# Nanobody variants against cell division protein ZapE

The target was cell division protein ZapE from Gammaproteobacteria.

Target sequence: MTINHRRLPVRKKADNVIWMDFAVLFDGPRATSDYIELAEQYAVIIVSDLPVLNEESENPARRFLNFVDELYDQKVQLILSTDVALEKVYQGNTLKFEFVRVRSRLNEMQTPAYLAA

Starting nanobody, numbered sequentially along the chain: QVQLVESGGGSVQAGGSLRLSCAASGSISNILKMGWFRQAPGKEREGVAALIPAFGLPYYANSVKGRFTVSLDNAKNTVYLQMNSLKPEDTALYYCAARSVTRPRGGRWSTEMYWGQGTQVTVSA

In silico complex, binder last:
């Protein structure tokens, strides 16, 4: 698909749900406006192949944080299809506390209260 | 308005198997996700397994991965949970759940969750 004049490779999409790889969203430069548009179009977003993020991947890690914040603000459920335990996703120091918030938000996204609001 | 009716719970010894069923009826056209939650006494309700019907895509809690299988029969609007290699820690009240979504113009996503009454699964050592 195309968002803001850029290609966005997808694994599958349907009404209200989309499935993409981590790399296509976060490895290259993406503006927050791209994440806002995805959050407006899809109620569920599935992201696969989440790597361990560290000091050498700080830019993808920052984009991932921005993505989760936007999805949370719009009541979008994010589903991570990966073998990496959520507690072990970030191994850097700079974003250590931001990733505490992200884990909390991802856990909250699975609650009935979040889904009903 | 969606109604969910679970069946298939019961008692089994460790290592055994059970198959839970959840039949959906009513206004089911906008159901985005169907699945199973469980709640053991004194614990919080937790997600077990779910399926996104549009993709035929299952996903599982780590504690049940490889032992449980979720599936959907679209013709009967029925979701199943096949539970194999059961352990005493799987003992809980199991709830079927369905999520529908709407998007008001200019608004945020709005979700409605539908719950069954629950079916008890008891696994003895």
């Amino acid at each position: 698909m195309t968002i803001n004049h850029r290609r966005l490779p997808v694994r599958k999409k349907a009404d209200n749900v989309i499935w993409m790889d981590f790399a296509v969203l976060f490895d290259g430069p993406r503006a927050t406006s791209d994440y806002i548009e995805l959050a407006e179009q899809y109620a569920v977003i599935i992201v696969s192949d989440l790597p361990v993020l560290n000091e050498e991947s700080e830019n993808p890690a920052r984009r991932f944080l921005n993505f989760v914040d936007e999805l949370y603000d719009q009541k979008v459920q994010l589903i991570l299809s990966t073998d990496v335990a959520l507690e072990k996703v970030y191994q850097g120091n700079t974003l250590k506390f931001e990733f505490v918030r992200v884990r909390s938000r991802l856990n909250e996204m699975q609650t009935p209260a979040y889904l009903a609001a | 308005q969606v109604q969910l009716v679970e069946s298939g719970g019961g008692s089994v010894q460790a290592g055994g198997s059970l198959r839970l069923s959840c039949a959906a009826s009513g206004s089911i056209s906008n159901i985005l996700k169907m699945g199973w939650f469980r709640q053991a006494p004194g614990k919080e309700r937790e997600g077990v397994a779910a399926l996104i019907p549009a993709f035929g895509l299952p996903y599982y809690a780590n504690s049940v991965k490889g032992r449980f299988t979720v599936s959907l029969d679209n013709a009967k609007n029925t979701v199943y949970l096949q539970m194999n290699s059961l352990k005493p820690e799987d003992t809980a009240l199991y709830y079927c759940a369905a999520r529908s979504v709407t998007r008001p113009r200019g608004g945020r996503w709005s979700t409605e969750m539908y719950w069954g009454q629950g079916t008890q699964v008891t696994v003895s050592a």

All structures and binding outcomes here are computed predictions, with no affinity measurements behind them.

## The CDR2 contact near target Trp19

The first variant changed binder phenylalanine 55 to leucine. This CDR2 ring lay against the target's Lys12, Lys13, Ala14, Val17, Ile18, Trp19 and Ile46. Predicted affinity decreased, and the complex could not be modelled with confidence. Leucine is hydrophobic too, but probably lacked the broad, flat face needed to cover this patch.

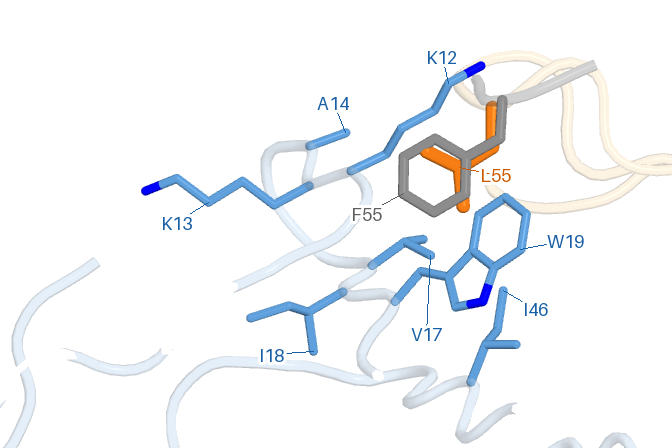
Phenylalanine 55 to leucine near target Val17, Trp19 and Ile46, with the old side chain gray, the new one orange and target residues blue. Only one of the repeated predictions is pictured each time, with dashes for its possible hydrogen bonds; the text counts only contacts that most of the models share.

## Around target Gln77 and Leu115

In CDR1, lysine 33 to leucine replaced a hydrogen-bond partner of target Gln77. Predicted binding was essentially unchanged, so the starting design remained the template, the best design so far, on which substitutions were made. Leu33 rested on target Leu115, while binder Thr111 and Met113 let go of that residue. The contacts appeared to have been traded evenly.

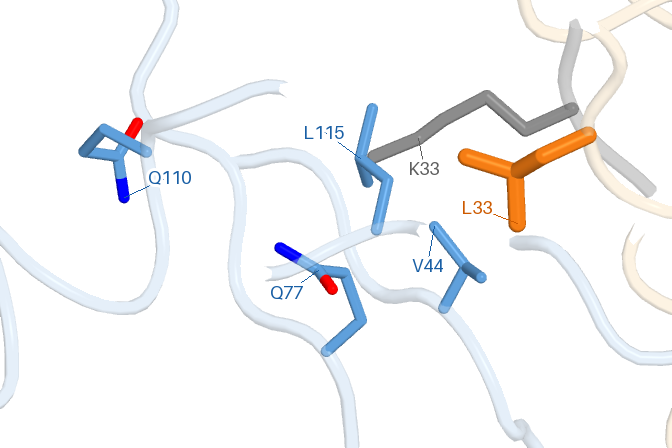
Lysine 33 to leucine, with target Val44, Gln77 and Leu115.

Next came threonine 111 to tyrosine in CDR3. The threonine had touched target Leu115 and Ala116 and hydrogen-bonded to the Leu115 backbone. By the score, the variant was level with the template and was set aside. The longer tyrosine reached the backbone of target Ala43 and Lys75 instead, but packing by binder Leu32, Ile52 and Met113 was reduced, perhaps cancelling any benefit.

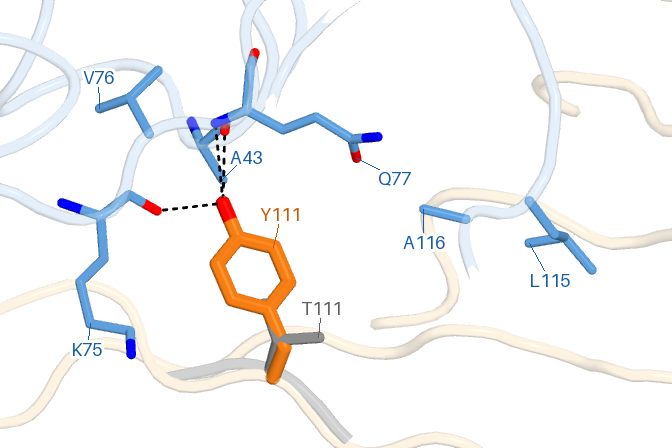
Threonine 111 to tyrosine, with target Ala43, Lys75, Leu115 and Ala116.

Tyrosine 59 to aspartate removed a CDR2 ring that leaned on target Ile79. The substitution was computed to be neutral and was not kept. Asp59 only grazed target Leu115, and binder Lys33 and Thr111 lost their hydrogen bonds. The contacts do not explain why these losses were tolerated.

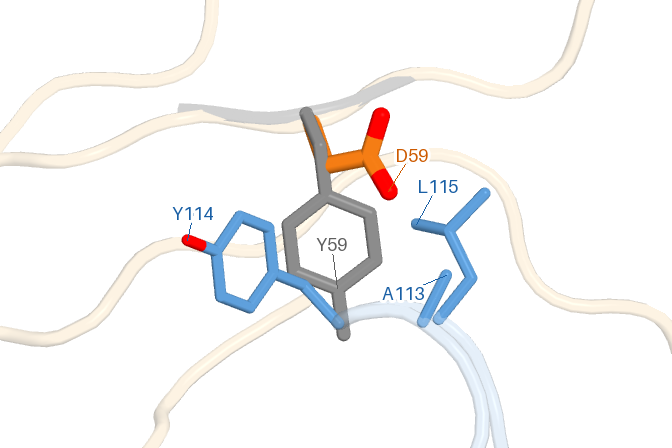
Tyrosine 59 to aspartate near target Tyr114 and Leu115, with the old binder superimposed on the new pose.

## The Trp19 patch and the CDR3 contact near target Tyr42

Phenylalanine 55 to arginine put a flexible cation where the ring had met target Val17, Trp19 and Ile46. It was predicted to weaken binding, and no reliable pose emerged. Burying a charge against these side chains would be costly, and the target's nearby Lys12 and Lys13 may have added repulsion.

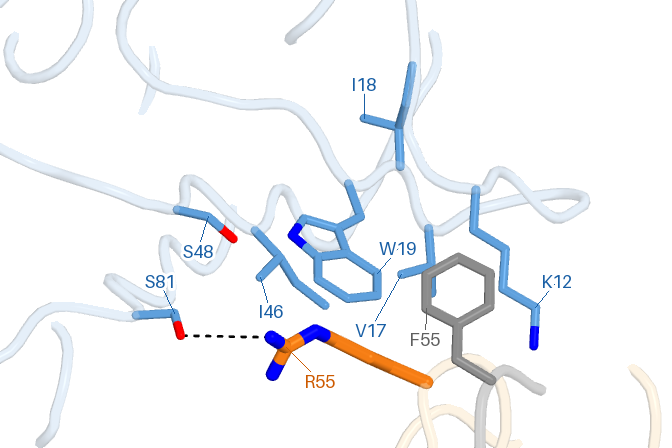
Phenylalanine 55 to arginine, with target Lys12, Val17, Trp19 and Ile46.

Phenylalanine 55 to tyrosine added just a hydroxyl to the ring facing that patch. The variant was inferior by the score, and its placement was uncertain. Aromaticity alone was evidently insufficient: the hydroxyl may have lacked room, or a partner to replace the water it would shed.

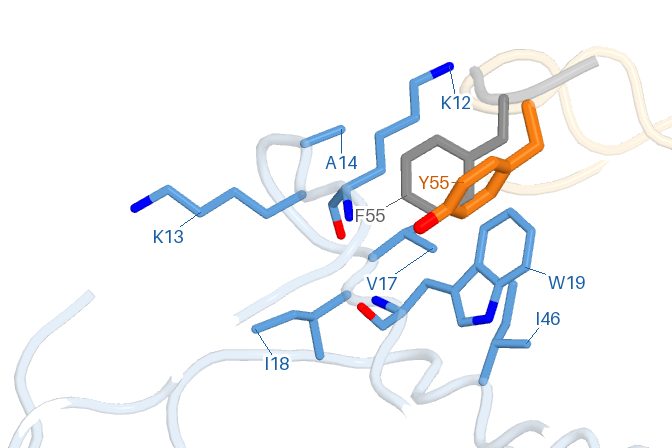
Phenylalanine 55 to tyrosine, with target Ala14, Val17, Trp19 and Ile46.

With phenylalanine 55 to glutamine, a neutral amide faced the same target residues. Predicted binding was weaker, again without a dependable pose. A polar group seemed a poor match for this largely nonpolar surface, even without a charge.

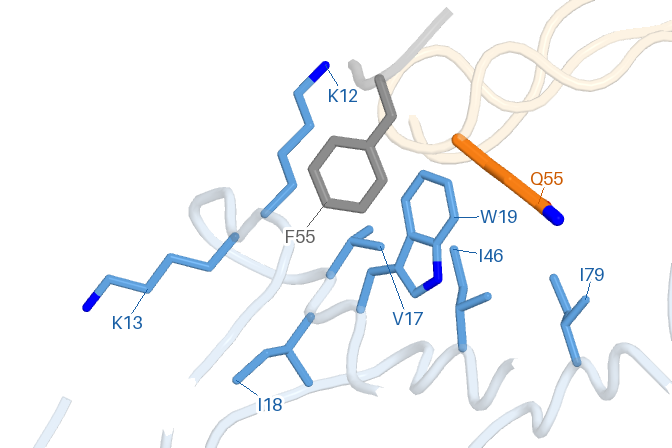
Phenylalanine 55 to glutamine, with target Val17, Trp19 and Ile46.

One variant combined phenylalanine 55 to glutamate, arginine 99 to tyrosine and tryptophan 109 to glutamine. Phe55 had covered the Trp19 patch, while Arg99, in CDR3, hydrogen-bonded to target Gln77 and touched Leu115. Trp109, also in CDR3, lay against target Asn16, Gln41, Tyr42 and Ala43 and made hydrogen bonds with the backbone of Ala39, Tyr42 and Gln74. The combination was computed to be unfavorable and gave no trustworthy pose. Losing Phe55 could have been enough, so the other substitutions could not be judged.

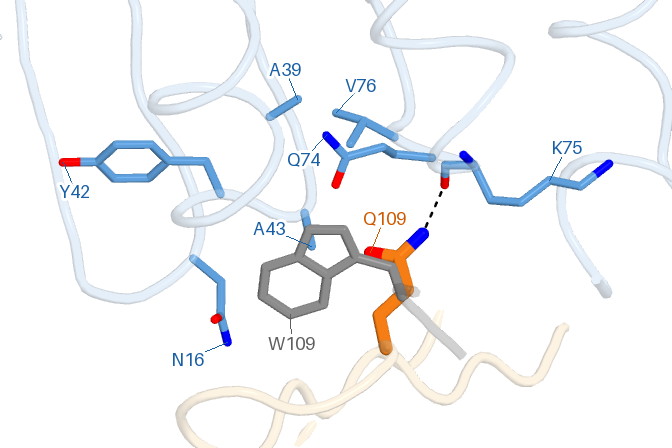
Tryptophan 109 to glutamine, with target Ala39, Tyr42, Ala43 and Gln74.

Isoleucine 52 to phenylalanine and leucine 57 to methionine, both in CDR2, came with tryptophan 109 to valine. Ile52 had contacted target Val17 and Ile46, Leu57 touched Trp19, and Trp109 sat by Tyr42. Predicted affinity decreased, and the binding mode was unresolved. Valine offers neither the surface of an indole nor its NH donor, a plausible cause, although the CDR2 substitutions could also have been responsible.

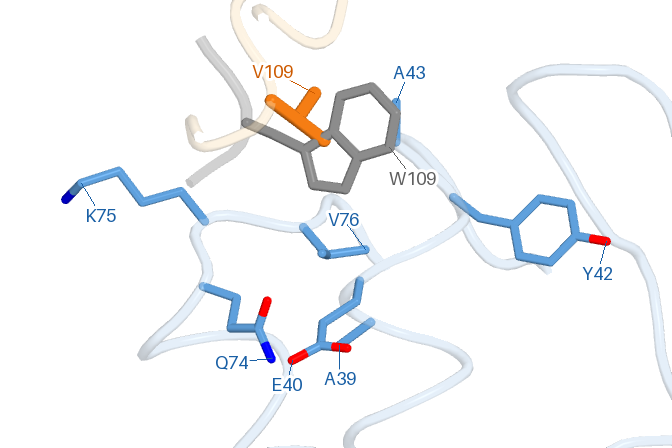
Tryptophan 109 to valine, with target Ala39, Tyr42, Ala43 and Val76.

## CDR1 and the CDR3 contact near target Lys75

Leucine 32 to tyrosine, lysine 33 to leucine and arginine 108 to glycine were made together. Leu32 had touched target Asn16, Val17 and Val44, and Lys33 hydrogen-bonded to Gln77. Arg108 bonded to the target's Asp73 backbone and lay against Gln74 and the similarly charged Lys75. The variant was superior by the score and became the template.

The pose shifted. Tyr32 met target Val44 and Gln77, Leu33 met Ala113, and Gly108 only brushed Gln74. Binder Tyr59 also reached target Tyr114, and Trp109 reached Val76. Better packing and relief of charge repulsion were both possible reasons, but neither was isolated, and Leu33 alone had been neutral.

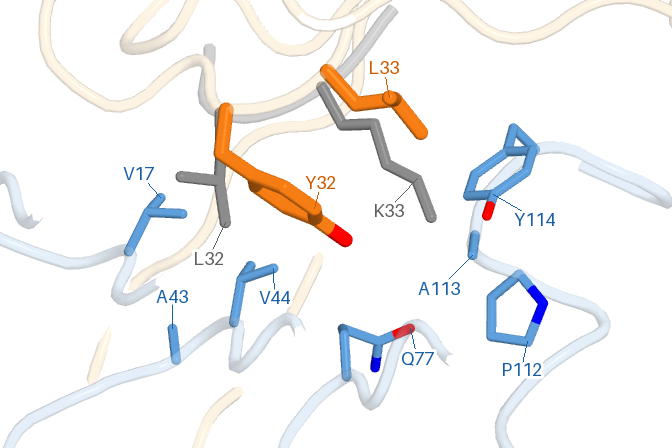
Leucine 32 to tyrosine and lysine 33 to leucine, with target Val44, Gln77 and Ala113.

Glycine 108 to lysine restored a positive charge at a position that scarcely reached target Gln74. Predicted affinity held steady, and the template kept its glycine. In a shifted pose, Lys108 contacted Gln74 and hydrogen-bonded to the Asp73 backbone, while binder Trp109 lost its backbone bond to Gln74. Since a cation was tolerated, charge relief alone seemed an unlikely account of the preceding gain.

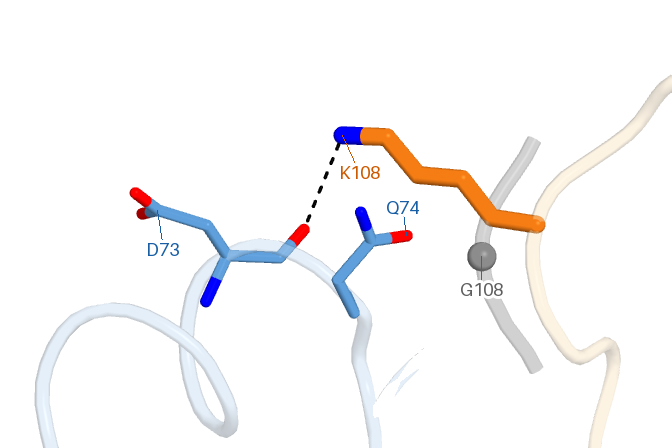
Glycine 108 to lysine, with target Asp73 and Gln74.

## CDR2 and the CDR3 contact near target Ala43

Phenylalanine 55 to tryptophan enlarged the ring that still lay on target Lys12, Lys13, Val17, Ile18, Trp19 and Ile46. The substitution was predicted to weaken binding and left the pose in doubt. Together with the leucine and tyrosine results, this suggested a site sensitive to exact shape as well as hydrophobicity.

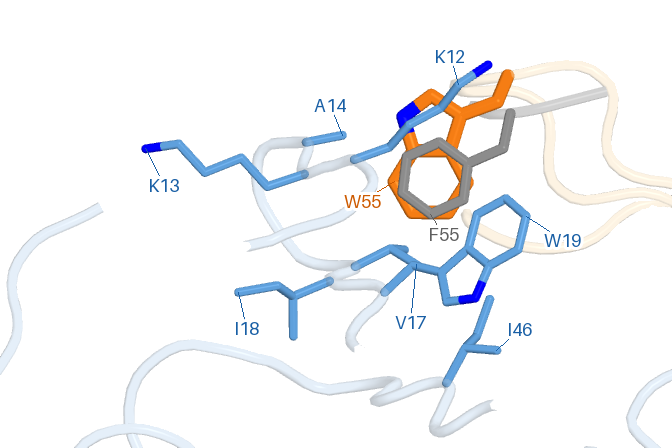
Phenylalanine 55 to tryptophan, with target Lys12, Val17, Trp19 and Ile46.

Tyrosine 59 to leucine was joined by valine 101 to leucine and arginine 103 to asparagine. Tyr59 had touched target Ile79 and Tyr114, Val101 touched Asn16 and Ala43, and Arg103 hydrogen-bonded to Gln74. Predicted binding was about the same, and the template stood. As the pose moved, Leu59 retained Tyr114, Leu101 met Ala43 and Val44, and Asn103 found no lasting partner. New contacts from binder Asn62 and Lys65 to the target's C-terminal residues may have offset Trp109's lost hydrogen bonds to Ala39 and Tyr42.

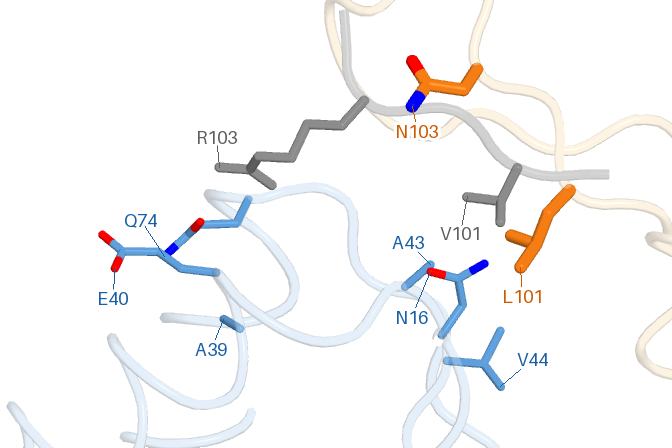
Valine 101 to leucine and arginine 103 to asparagine, with target Asn16, Ala43, Val44 and Gln74.

Phenylalanine 55 to tryptophan, leucine 57 to isoleucine and tyrosine 59 to lysine together altered the CDR2 surface running from target Trp19 to Ile79 and Tyr114. Predicted affinity decreased sharply, and no credible pose was found. The drop exceeded that for Trp55 alone, suggesting a further cost from the branching at 57, the charge at 59, or both.

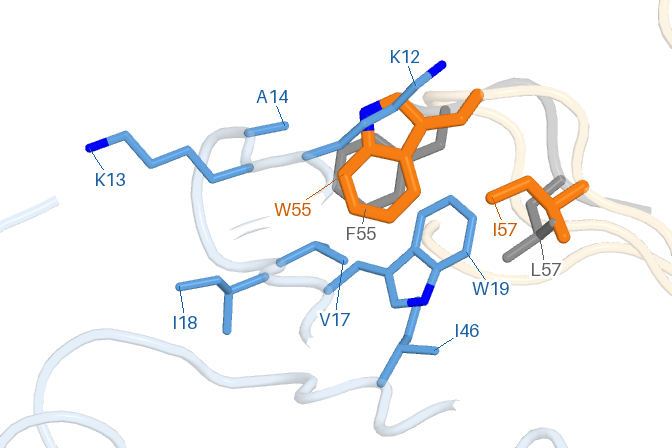
Phenylalanine 55 to tryptophan and leucine 57 to isoleucine, with target Val17, Trp19 and Ile46.

## CDR3 and the target's C-terminal segment

Serine 110 to alanine removed a hydroxyl from the neighbor of binder Trp109, at a position with no persistent target contact. The substitution was computed to be favorable and was carried forward. Ala110 made no stable contact either. However, binder Tyr32 gained a hydrogen bond to target Gln77 and packing against Ile79, and framework Lys65 bonded to the Leu115 backbone. The effect was presumably indirect, perhaps through the conformation of CDR3.

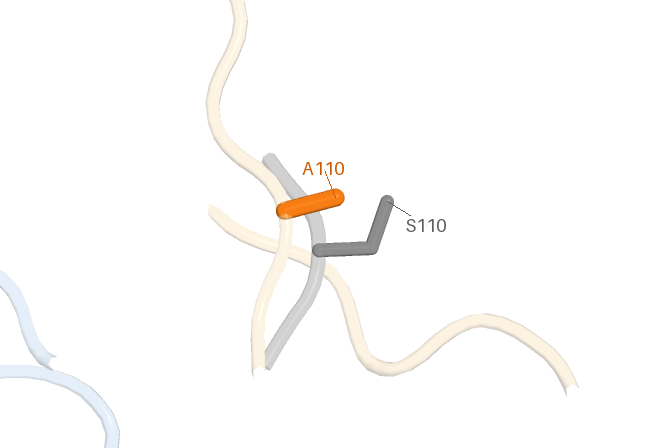
Serine 110 to alanine, with no target residue near enough to be drawn.

The following variant carried arginine 99 to asparagine, valine 101 to threonine and glycine 108 to alanine. By then Arg99 hydrogen-bonded to the target's Gln110 backbone and rested on Pro112, while Val101 touched Ala43 and Gly108 skimmed Gln74. It was inferior by the score. Thr101 kept Ala43 and Ala108 contacted Gln74 and Lys75, but Asn99 had no consistent partner, and the new Tyr32 packing and Lys65 bond disappeared. Asparagine may have been too short to replace arginine, although its effect was not isolated.

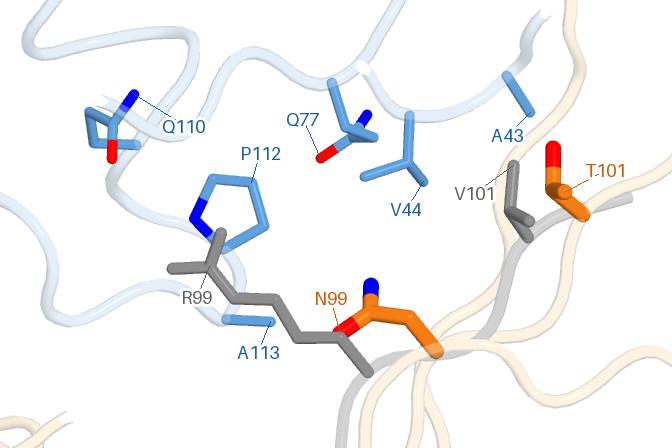
Arginine 99 to asparagine and valine 101 to threonine, with target Ala43, Gln110 and Pro112.

Arginine 99 to alanine was then combined with glycine 108 to lysine and glutamate 112 to aspartate. Arg99 had engaged target Gln110 and Pro112, Gly108 hardly met Gln74, and Glu112 had no regular contact. Predicted binding was weaker. Lys108 lay along target Asp73, Gln74 and Lys75, while Ala99 and Asp112 held no partner, and the same Tyr32 and Lys65 contacts were lost. Lys108 had been neutral on an earlier template, so suspicion again fell on shortening Arg99, without clearing Asp112.

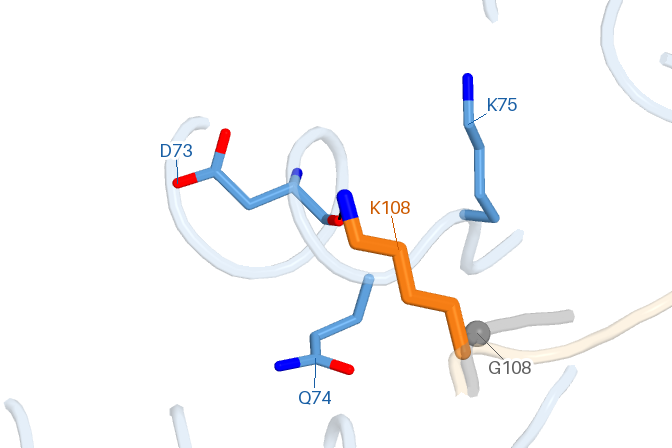
Glycine 108 to lysine, with target Asp73, Gln74 and Lys75.

Methionine 113 to tyrosine changed a CDR3 residue that no longer had a steady contact with the target. Predicted affinity increased, and the substitution was retained. Tyr113 settled against target Gln110, binder Arg99 added packing on the same residue, and Thr111 gained a hydrogen bond to target Gln77. The rigid ring probably extended the interface and helped position its neighbors.

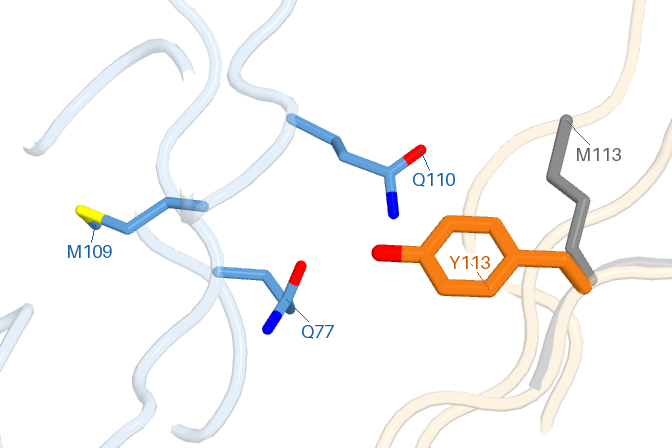
Methionine 113 to tyrosine, with target Gln77, Met109 and Gln110.

## What the predictions favor on ZapE

That variant was the best overall, carrying Tyr32, Leu33, Gly108, Ala110 and Tyr113. It was far superior to the starting design by the score, and its interface was modelled with confidence.

Final sequence: QVQLVESGGGSVQAGGSLRLSCAASGSISNIYLMGWFRQAPGKEREGVAALIPAFGLPYYANSVKGRFTVSLDNAKNTVYLQMNSLKPEDTALYYCAARSVTRPRGGGWATEYYWGQGTQVTVSA

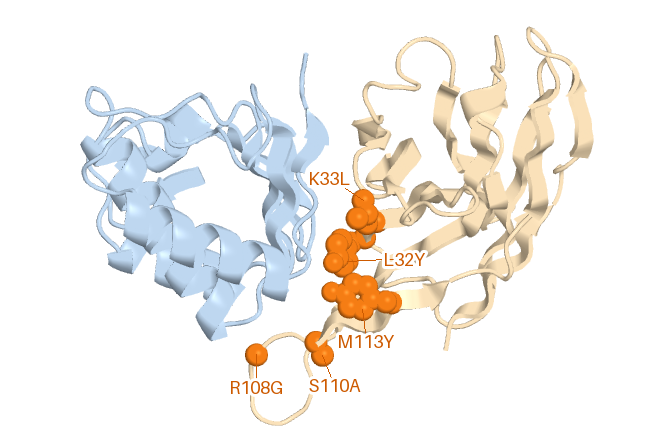
The final complex, with the target pale blue, the binder pale orange and side chains that differ from the start as orange spheres.

Above all, the predictions favored phenylalanine at binder position 55, flanked by aliphatic Ile52 and Leu57, over the target's Val17, Trp19 and Ile46. Smaller, larger, polar and charged replacements for Phe55 were all computed to be unfavorable and are best avoided.

In CDR3, they favored keeping Trp109 against target Tyr42, Ala43, Lys75 and Val76, and a long Arg99 reaching Gln110 and Pro112, although neither was substituted alone. Single substitutions supported a small nonpolar alanine at 110 and a tyrosine at 113 facing target Gln110. In CDR1, Tyr32 and Leu33 supplied packing on target Ile79 and a tyrosine hydrogen bond to Gln77, but their predicted benefit was seen only together with Gly108.

Binder positions 59, 101, 103, 108 and 111 each tolerated some substitution. New contacts there brought no clear predicted gain when others were lost, so the predictions favored adding contacts while leaving the surroundings of Phe55 and Trp109 largely intact.